# Substitutions in a minibinder against aspartate 1-decarboxylase

The target is bacterial aspartate 1-decarboxylase.

Target sequence: MFRTMLKSKIHRATVTQADLHYVGSVTVDEDLLDAADLLPGEQVAIVDITNGARLETYVIPGRRGSGVIGINGAAAHLVHPGDLVILISYGQMDDAEARAYRPKVVHVDADNKIVELTADPTTAAPGTAGAPVPNPLAATPA

Starting binder: QHFLALYTREQQARILAYLRRQHARAGQPNPGNPRSALLSPEERRREREAFERLYEQAVRYAEENQ

Predicted starting complex, target first:
């Protein structure tokens, strides 16, 4: 039996830019992609804590150390600069892998700099609290 | 037990390089992040302290696993 499991998340990151007319994607600082175990082109769910919007897109790499979270394309109607978001990735895992897998949870500060790395998806960011809201449309392609 | 043990050696090296760069730049905000201006001095202090703990843990892990 295969299970769709939380693989990683970037928790309560701040959207830094939006470009309605660029190709539908999310631009993410490549240092954050490394910490979240995300490859260029990989699917992510985006949950907007500020306004409740939810969407799926794919990542493209942004400049290392920039802290960029850029919302591109039609998603820019829903998610705006200054919003807090969660970027969530899922993996397809067989039952044995799913029981042993420990997700990569990345907590960032207001500048989108990494302040905590953990495998506990229930850990709140320093000074803030937020519950993850799974997006059931975020299942990875087969 | 250390969280970095869940990453490949190549990912660990990139994460450590990132943490060393950020530690060398400590106290410098990213200009143009619209949310940064909203934080209280206490919130910024907490963020800086969380980062320092992460940095110290990562460096200790690297030393113990060489």
């Amino acid at each position: 039996m295969f299970r769709t499991m939380l693989k990683s998340k970037i928790h309560r990151a701040t959207v830094t830019q939006a470009d309605l007319h660029y190709v539908g994607s999310v631009t993410v600082d490549e240092d954050l992609l490394d910490a979240a175990d995300l490859l260029p082109g990989e699917q992510v769910a985006i949950v907007d804590i500020t306004n409740g919007a939810r969407l799926e897109t794919y990542v493209i790499p942004g400049r290392r150390g920039s802290g960029v979270i850029g919302i591109n394309g039609a998603a820019a109607h829903l998610v705006h600069p200054g919003d807090l978001v969660i970027l969530i990735s899922y993996g397809q895992m067989d039952d044995a892998e799913a029981r042993a897998y420990r997700p990569k949870v990345v907590h960032v500060d207001a500048d989108n700099k990494i302040v905590e790395l953990t495998a506990d998806p229930t850990t709140a960011a320093p000074g803030t609290a937020g519950a993850p809201v799974p997006n059931p449309l975020a299942a990875t392609p087969a | 037990q250390h969280f970095l043990a869940l990453y490949t050696r190549e990912q660990q090296a990139r994460i450590l390089a990132y943490l060393r760069r950020q530690h060398a730049r400590a106290g410098q905000p990213n200009p143009g992040n619209p949310r940064s201006a909203l934080l209280s001095p206490e919130e910024r202090r907490r963020e800086r302290e969380a980062f320092e703990r992460l940095y110290e843990q990562a460096v200790r892990y690297a030393e113990e696993n060489q």

All structures and binding effects described here are predicted by computation, not observed in experiments.

## Mutant 1: Y18F and R35I

Y18F with R35I is predicted to render the binder far less potent. In the starting design, our first incumbent, Tyr18 of the first helix lies against the target's Asp31 and Ile114 and hydrogen-bonds to the Ile114 backbone. The binder's loop residue Arg35 rests on target Thr14 and Leu84. Phenylalanine lacks the hydroxyl needed for that bond, and isoleucine lacks arginine's reach and charge. The mutant has no reliable bound structure, and either loss could be responsible.

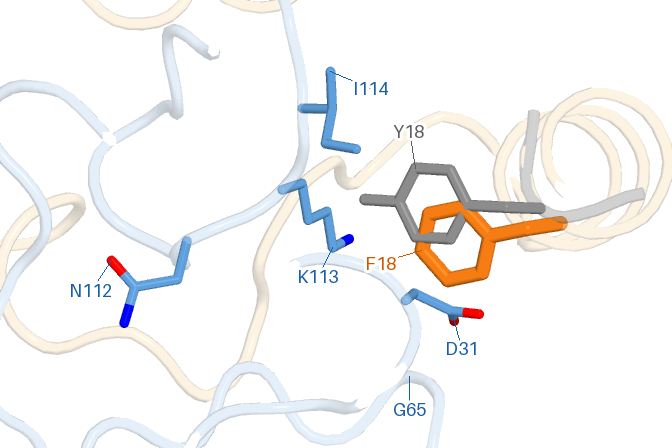
Y18F overlaid on the incumbent's pose near target Asp31 and Ile114, with the old side chain gray, the new one orange and target residues blue. These views use one predicted model apiece and draw its polar contacts as dashes; the text follows the consensus of the predictions, so the two can differ.

## Mutant 2: E47L and A50D

The E47L, A50D mutant's predicted affinity sinks below the incumbent's. Both positions lie in the binder's second helix. Leu47 removes a negative charge beside target Asp109 and reaches Val115 and Gly127, but it loses the hydrogen bond from Glu47 to the target's Ala110 backbone. Ala50 rests on target Pro126, whereas Asp50 only grazes Val115 and Gly127. Those losses may outweigh the relief of repulsion.

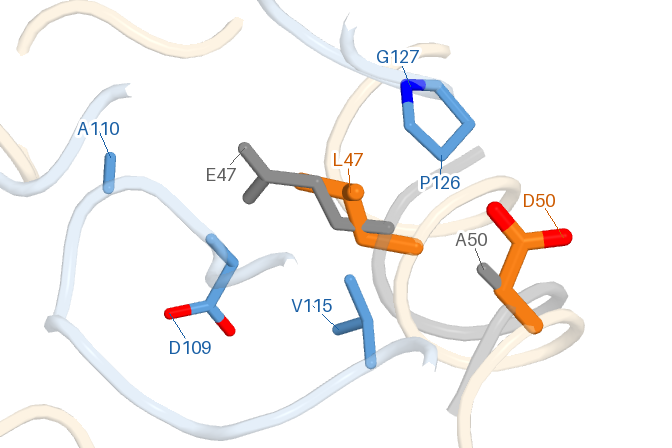
E47L and A50D with target Asp109, Ala110, Val115, Pro126 and Gly127.

## Mutant 3: F3Q, N30R, E47Y and A50F

If F3Q, N30R, E47Y and A50F are applied, binding is expected to go down. Gln3 keeps the contact with target Leu117 and adds a hydrogen bond to the Ala119 backbone. In the binder's central loop, Arg30 retains asparagine's bond to the target's Asp111 backbone and adds a salt bridge to Asp29. Phe50 extends from target Pro126 to Pro132, while Tyr47 gives up the bond to the target's Ala110 backbone. The interface looks richer, so contacts alone do not explain the decline. The incumbent stays.

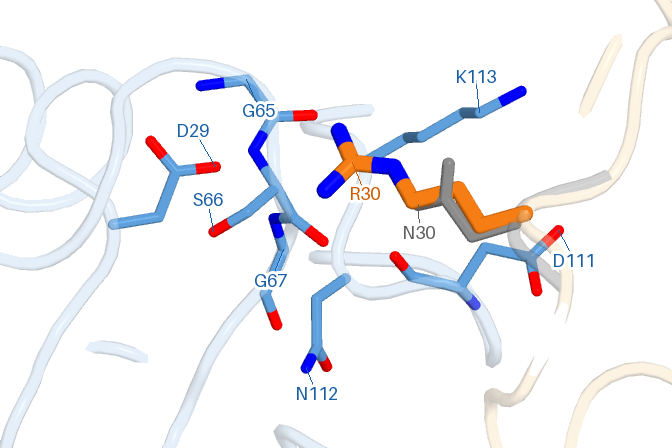
N30R with target Asp29, Gly65, Ser66, Gly67, Asp111 and Lys113.

## Mutant 4: R14E and I15V

R14E with I15V renders the binder much less potent in the prediction. Arg14, in the first helix, forms a salt bridge with target Asp34, although it also lies near target Arg64. Glu14 turns that attraction to Asp34 into repulsion. Valine, a carbon smaller than Ile15, scarcely reaches target Ala35, and the binder shifts position. Charge reversal is a plausible cause, with looser packing perhaps adding to it.

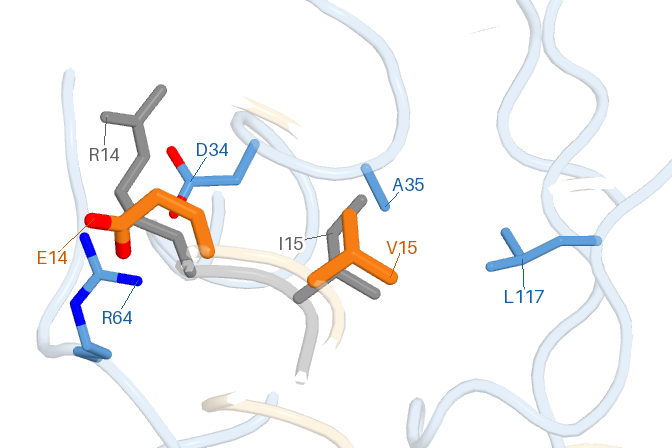
R14E and I15V with target Asp34, Ala35, Arg64 and Leu117.

## Mutant 5: A50R and Q57R

The modelled affinity of the A50R, Q57R mutant rises above the incumbent's. Arg50 keeps alanine's contact with target Pro126, adds Val115 and forms a salt bridge with Glu116. Arginine suits such a site because its hydrocarbon stem can pack while its tip pairs with an acid. Binder position 57, further along the helix, has no lasting contact before or after. Arg50 is thus the likelier contributor, though it is not tested alone. Both substitutions enter the new incumbent.

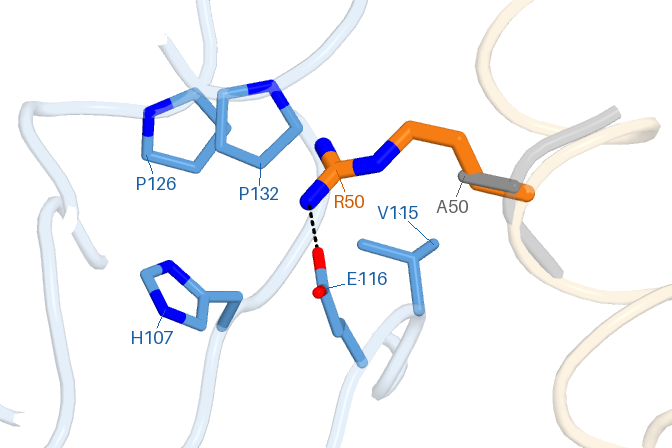
A50R with target His107, Val115, Glu116, Pro126 and Pro132.

## Mutant 6: N30T and R35I

If N30T and R35I are applied, predicted binding drops steeply. The incumbent's Asn30 touches target Ser66 and hydrogen-bonds to the Asp111 backbone. Its Arg35 now hydrogen-bonds to target Thr14 while lying across Gly82 and Leu84. Both replacements branch close to the backbone and may fit this loop poorly, and no dependable pose emerges. R35I is shared with mutant 1, which casts suspicion on it without isolating it.

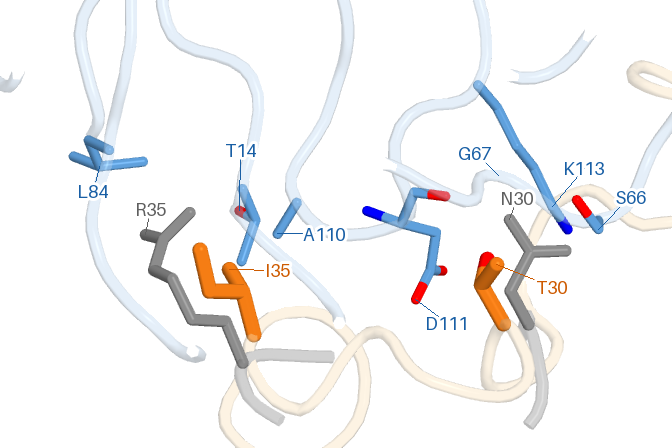
N30T and R35I overlaid on the incumbent's pose, with target Thr14, Ser66, Leu84 and Asp111.

## Mutant 7: L6I and L39A

L6I with L39A leaves the binder's predicted potency about the same. Ile6, in the N-terminal loop, preserves leucine's packing on target Arg102 and its hydrogen bond to Lys104. That bond uses the binder's backbone, so it can survive a side-chain swap. Ala39 nearly loses leucine's contact with target Ala110. Both positions appear tolerant, unless their effects cancel. Neither substitution is kept.

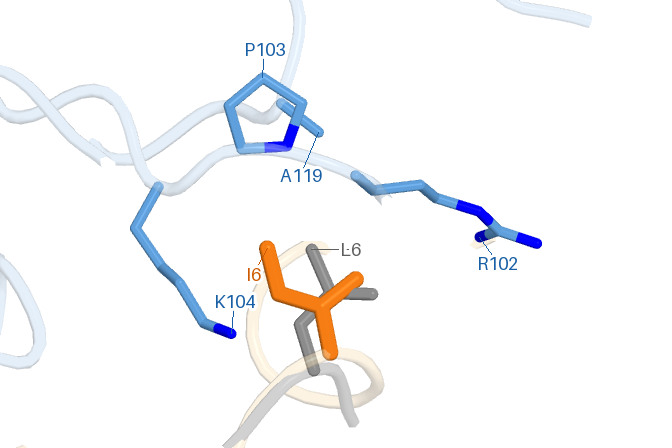
L6I with target Arg102, Pro103, Lys104 and Ala119.

## Mutant 8: R35E and E43D

The R35E, E43D mutant's computed affinity falls far below the incumbent's. Glu35 loses arginine's contacts with target Thr14 and Leu84 and merely brushes Gly82. The pose moves, and the binder's Pro34 comes away from target Gly82. E43D is a conservative change in the second helix, at a position without persistent target contact. This points more strongly to Arg35 as an anchor for the loop.

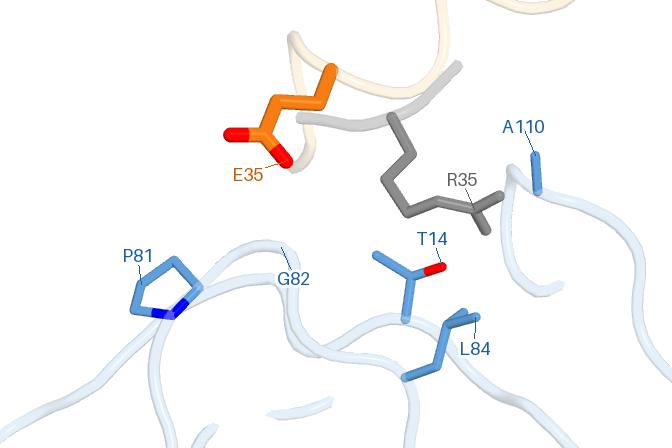
R35E with target Thr14, Pro81, Gly82, Leu84 and Ala110.

## Mutant 9: N33V and E47Q

If N33V and E47Q are applied, binding is predicted to go up. Val33, in the central loop, gives up asparagine's bond to the target's Ala110 backbone but packs among Thr14, Thr16, Asp111 and Asn112. Gln47 replaces repulsion from target Asp109 with a hydrogen bond and also bonds to the Ala110 backbone. Unlike the earlier leucine and tyrosine, glutamine removes the charge while keeping glutamate's shape and polarity. Either substitution could account for the gain, and the pair is carried forward.

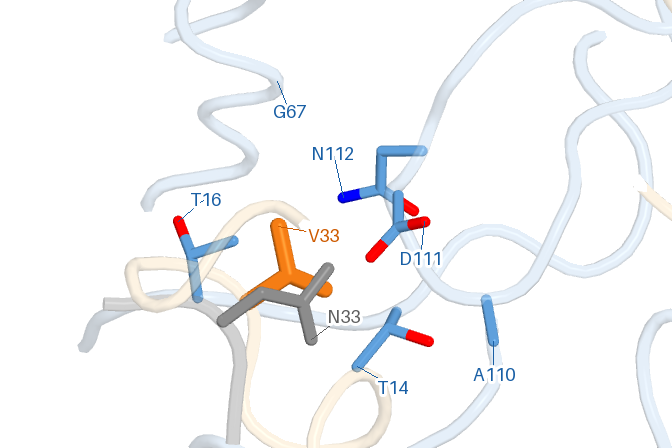
N33V with target Thr14, Thr16, Ala110, Asp111 and Asn112.

## Mutant 10: Q1W, Q11Y, Q28Y and P34Q

Together, Q1W, Q11Y, Q28Y and P34Q are expected to render the binder far less potent. The incumbent's Gln1 and Gln28 only skim target Arg102 and Asp111, respectively. Its Gln11 hydrogen-bonds to target Asp37, and its Pro34 sits on target Thr16 and Gly82. Bulky aromatics could crowd these sites, and removing proline could loosen the loop. With no trustworthy pose, we cannot separate these possibilities.

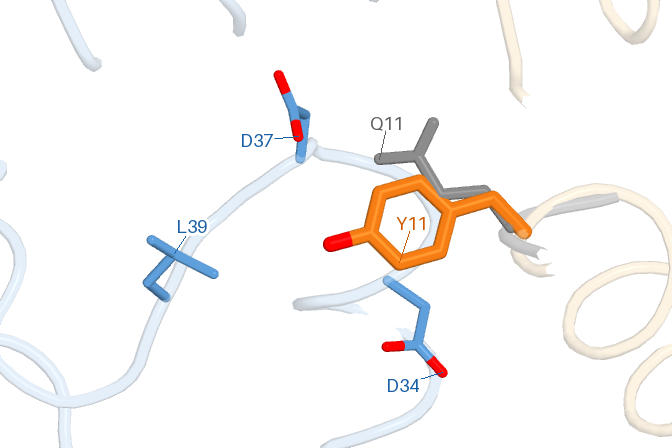
Q11Y overlaid on the incumbent's pose, with target Asp34, Asp37 and Leu39.

## Mutant 11: T8S and R9P

The T8S, R9P mutant is predicted to have lower affinity than the incumbent. These binder positions lie where the N-terminal loop meets the first helix, and neither holds a steady contact with the target before or after. Contacts therefore offer no explanation, though the pair might alter how the helix begins.

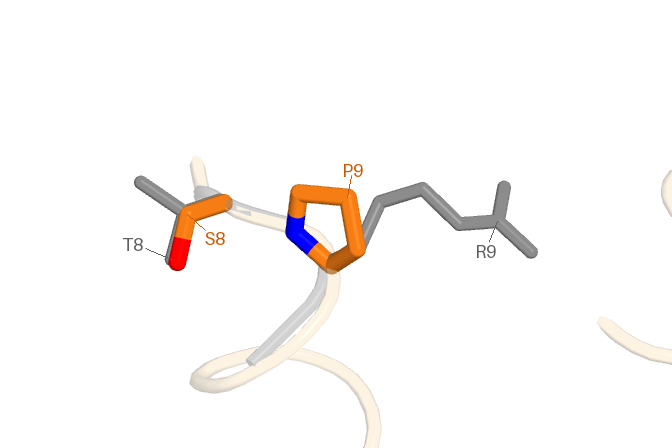
T8S and R9P, with no target residue near enough to be drawn.

## Mutant 12: N30L, V33N, R35Y and R50F

If N30L, V33N, R35Y and R50F are applied, computed binding goes down sharply. Leu30 cannot make asparagine's hydrogen bond to the target's Ser66 backbone, and Phe50 cannot form the salt bridge with target Glu116. Tyr35 puts a rigid ring where arginine packs and bonds to the target's Gly82 backbone. No credible pose is found. Asn33 is compatible with a bound pose in earlier designs, so the other substitutions are stronger suspects.

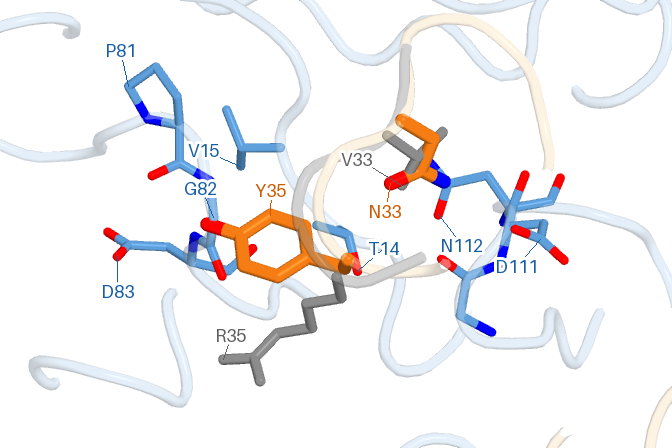
R35Y and V33N overlaid on the incumbent's pose, with target Thr14, Gly82, Asp111 and Asn112.

## Mutant 13: F3P, R9P, A26G and L39M

F3P, R9P, A26G and L39M render the binder more potent, by prediction. Pro3 keeps phenylalanine's contact with target Leu117 and adds Thr118, while Met39 rests on target Ala110 as leucine does. Binder positions 9 and 26 stay clear of the target. Elsewhere, the binder's Leu6 and Gln47 lose their hydrogen bonds to target Lys104 and Asp109, respectively.

The contacts do not clearly explain the gain, which may involve backbone shape. R9P also appears in mutant 11, so it cannot be judged apart from its companions. All four substitutions join the incumbent.

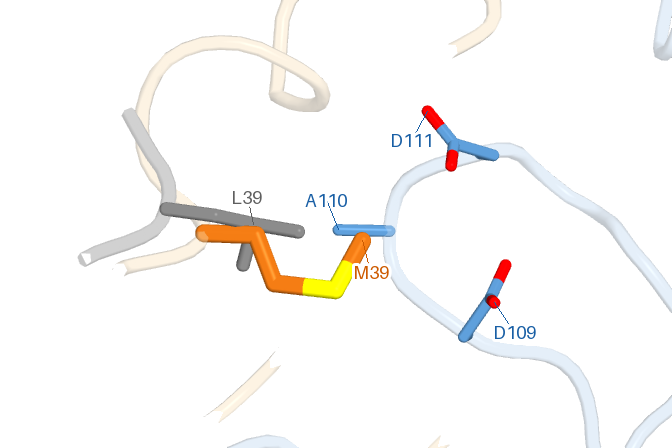
L39M with target Asp109, Ala110 and Asp111.

## Mutant 14: R25K and V33T

The R25K, V33T mutant's expected affinity drops below the incumbent's. Arg25, at the end of the first helix, has only a marginal contact with target Gly65, which lysine loses. Threonine replaces a methyl of Val33 with a hydroxyl, retaining target Thr14 and Asp111 but losing Thr16 and Asn112. The backbone hydrogen bond between binder Ser36 and target Ala110 also disappears. Position 33 seems to prefer a nonpolar side chain, although R25K may contribute.

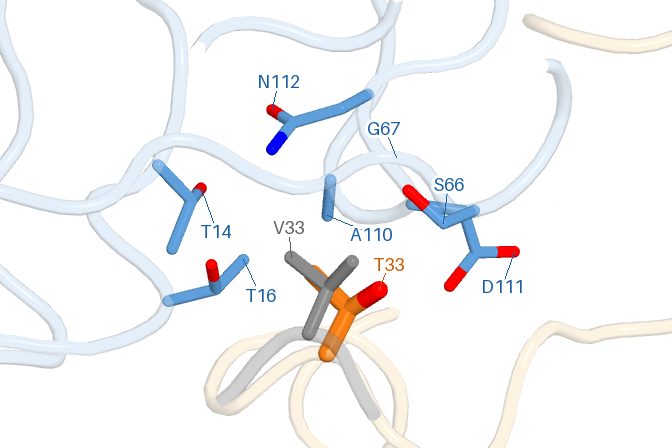
V33T with target Thr14, Thr16, Ala110, Asp111 and Asn112.

## Mutant 15: Y7M and L54F

If Y7M and L54F are applied, binding is expected to fall a long way. The binder's Tyr7 packs against target Ala35 and Lys104 and hydrogen-bonds to the Ala35 backbone, whereas methionine retains only Lys104. In the second helix, Leu54 lies along the target strand from Ile114 to Leu117, and the larger Phe54 loses Ile114. Both replacements are hydrophobic, which suggests that shape and hydrogen bonding matter here too.

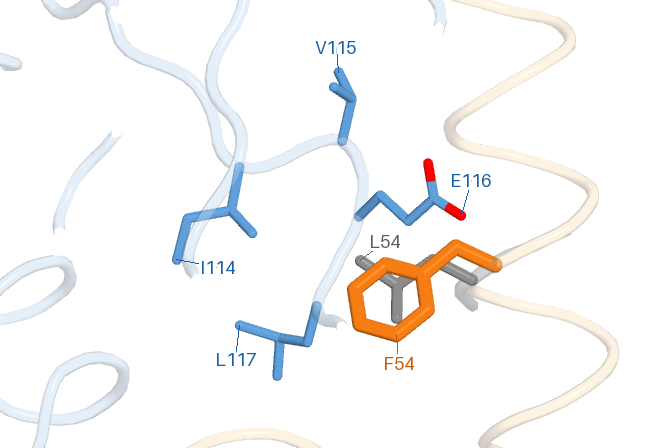
L54F with target Ile114, Val115, Glu116 and Leu117.

## Mutant 16: N30S and R50L

N30S with R50L is predicted to render the binder much less potent. The shorter Ser30 bonds to the target's Asp111 backbone but no longer to that of Ser66. Leu50 touches target Pro126, giving up Val115 and the salt bridge with Glu116. The binder's Arg57 now pairs with target Glu116, apparently without making up for the combined losses. The incumbent stays.

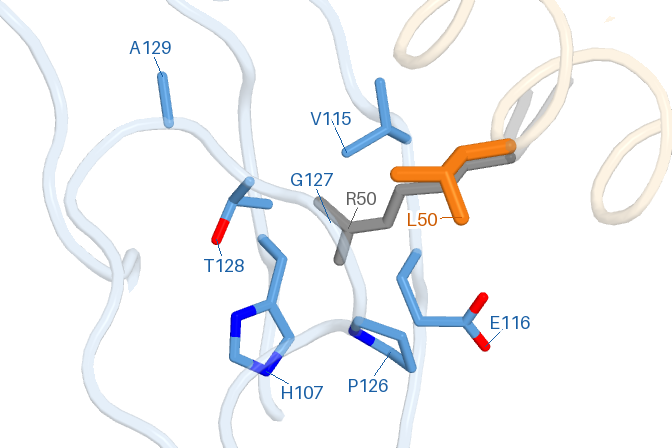
R50L with target His107, Val115, Glu116 and Pro126.

## What the target wants from a binder

The best design overall is mutant 13, which carries F3P, R9P, A26G, N33V, L39M, E47Q, A50R and Q57R. Its predicted binding is far better than the starting design's, and its interface is modelled with confidence.

Final binder: QHPLALYTPEQQARILAYLRRQHARGGQPNPGVPRSALMSPEERRRQRERFERLYERAVRYAEENQ

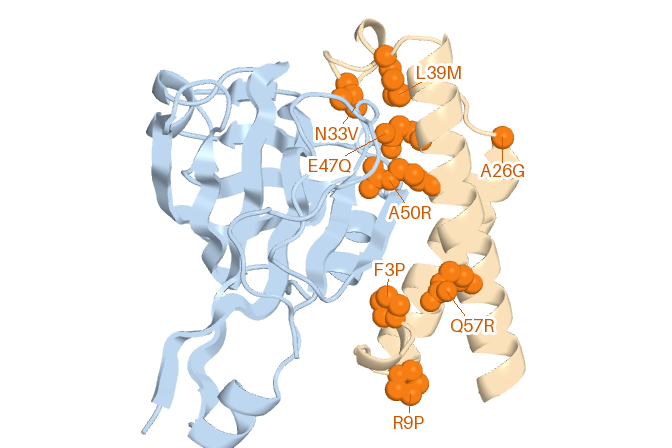
The final complex, with the target pale blue, the binder pale orange and side chains that differ from the start as orange spheres.

Every mutant combines substitutions, so preferences at single positions are inferences. In and just before the binder's first helix, the predictions favor Tyr7 and Tyr18, whose rings pack while their hydroxyls can bond to the target backbone at Ala35 and Ile114. They also favor Ile15 against target Ala35. The binder's Gln11, Arg14 and Arg21 supply polar or positive partners for target Asp37, Asp34 and Asp31, respectively.

In the binder's central loop, they favor Asn30 between target Ser66 and Asp111, a small nonpolar Val33 against target Thr14 and Thr16, and Pro34 beside it. The binder's Arg35, lying on target Thr14 and Leu84, has the most consistent support: every mutant replacing it has far weaker predicted binding.

In the second helix, they favor neutral, polar Gln47 beside target Asp109, Arg50 reaching target Val115 and Glu116, and Leu54 along the same target strand. Binder Ser36 and Arg44 engage target Asp111 but are never varied, while positions 6 and 39 seem to accept several nonpolar side chains.

The predictions argue against replacing the binder's Arg35, placing acids at binder positions 14 or 50, and trading its hydrogen-bonding or salt-bridging side chains for purely hydrophobic bulk.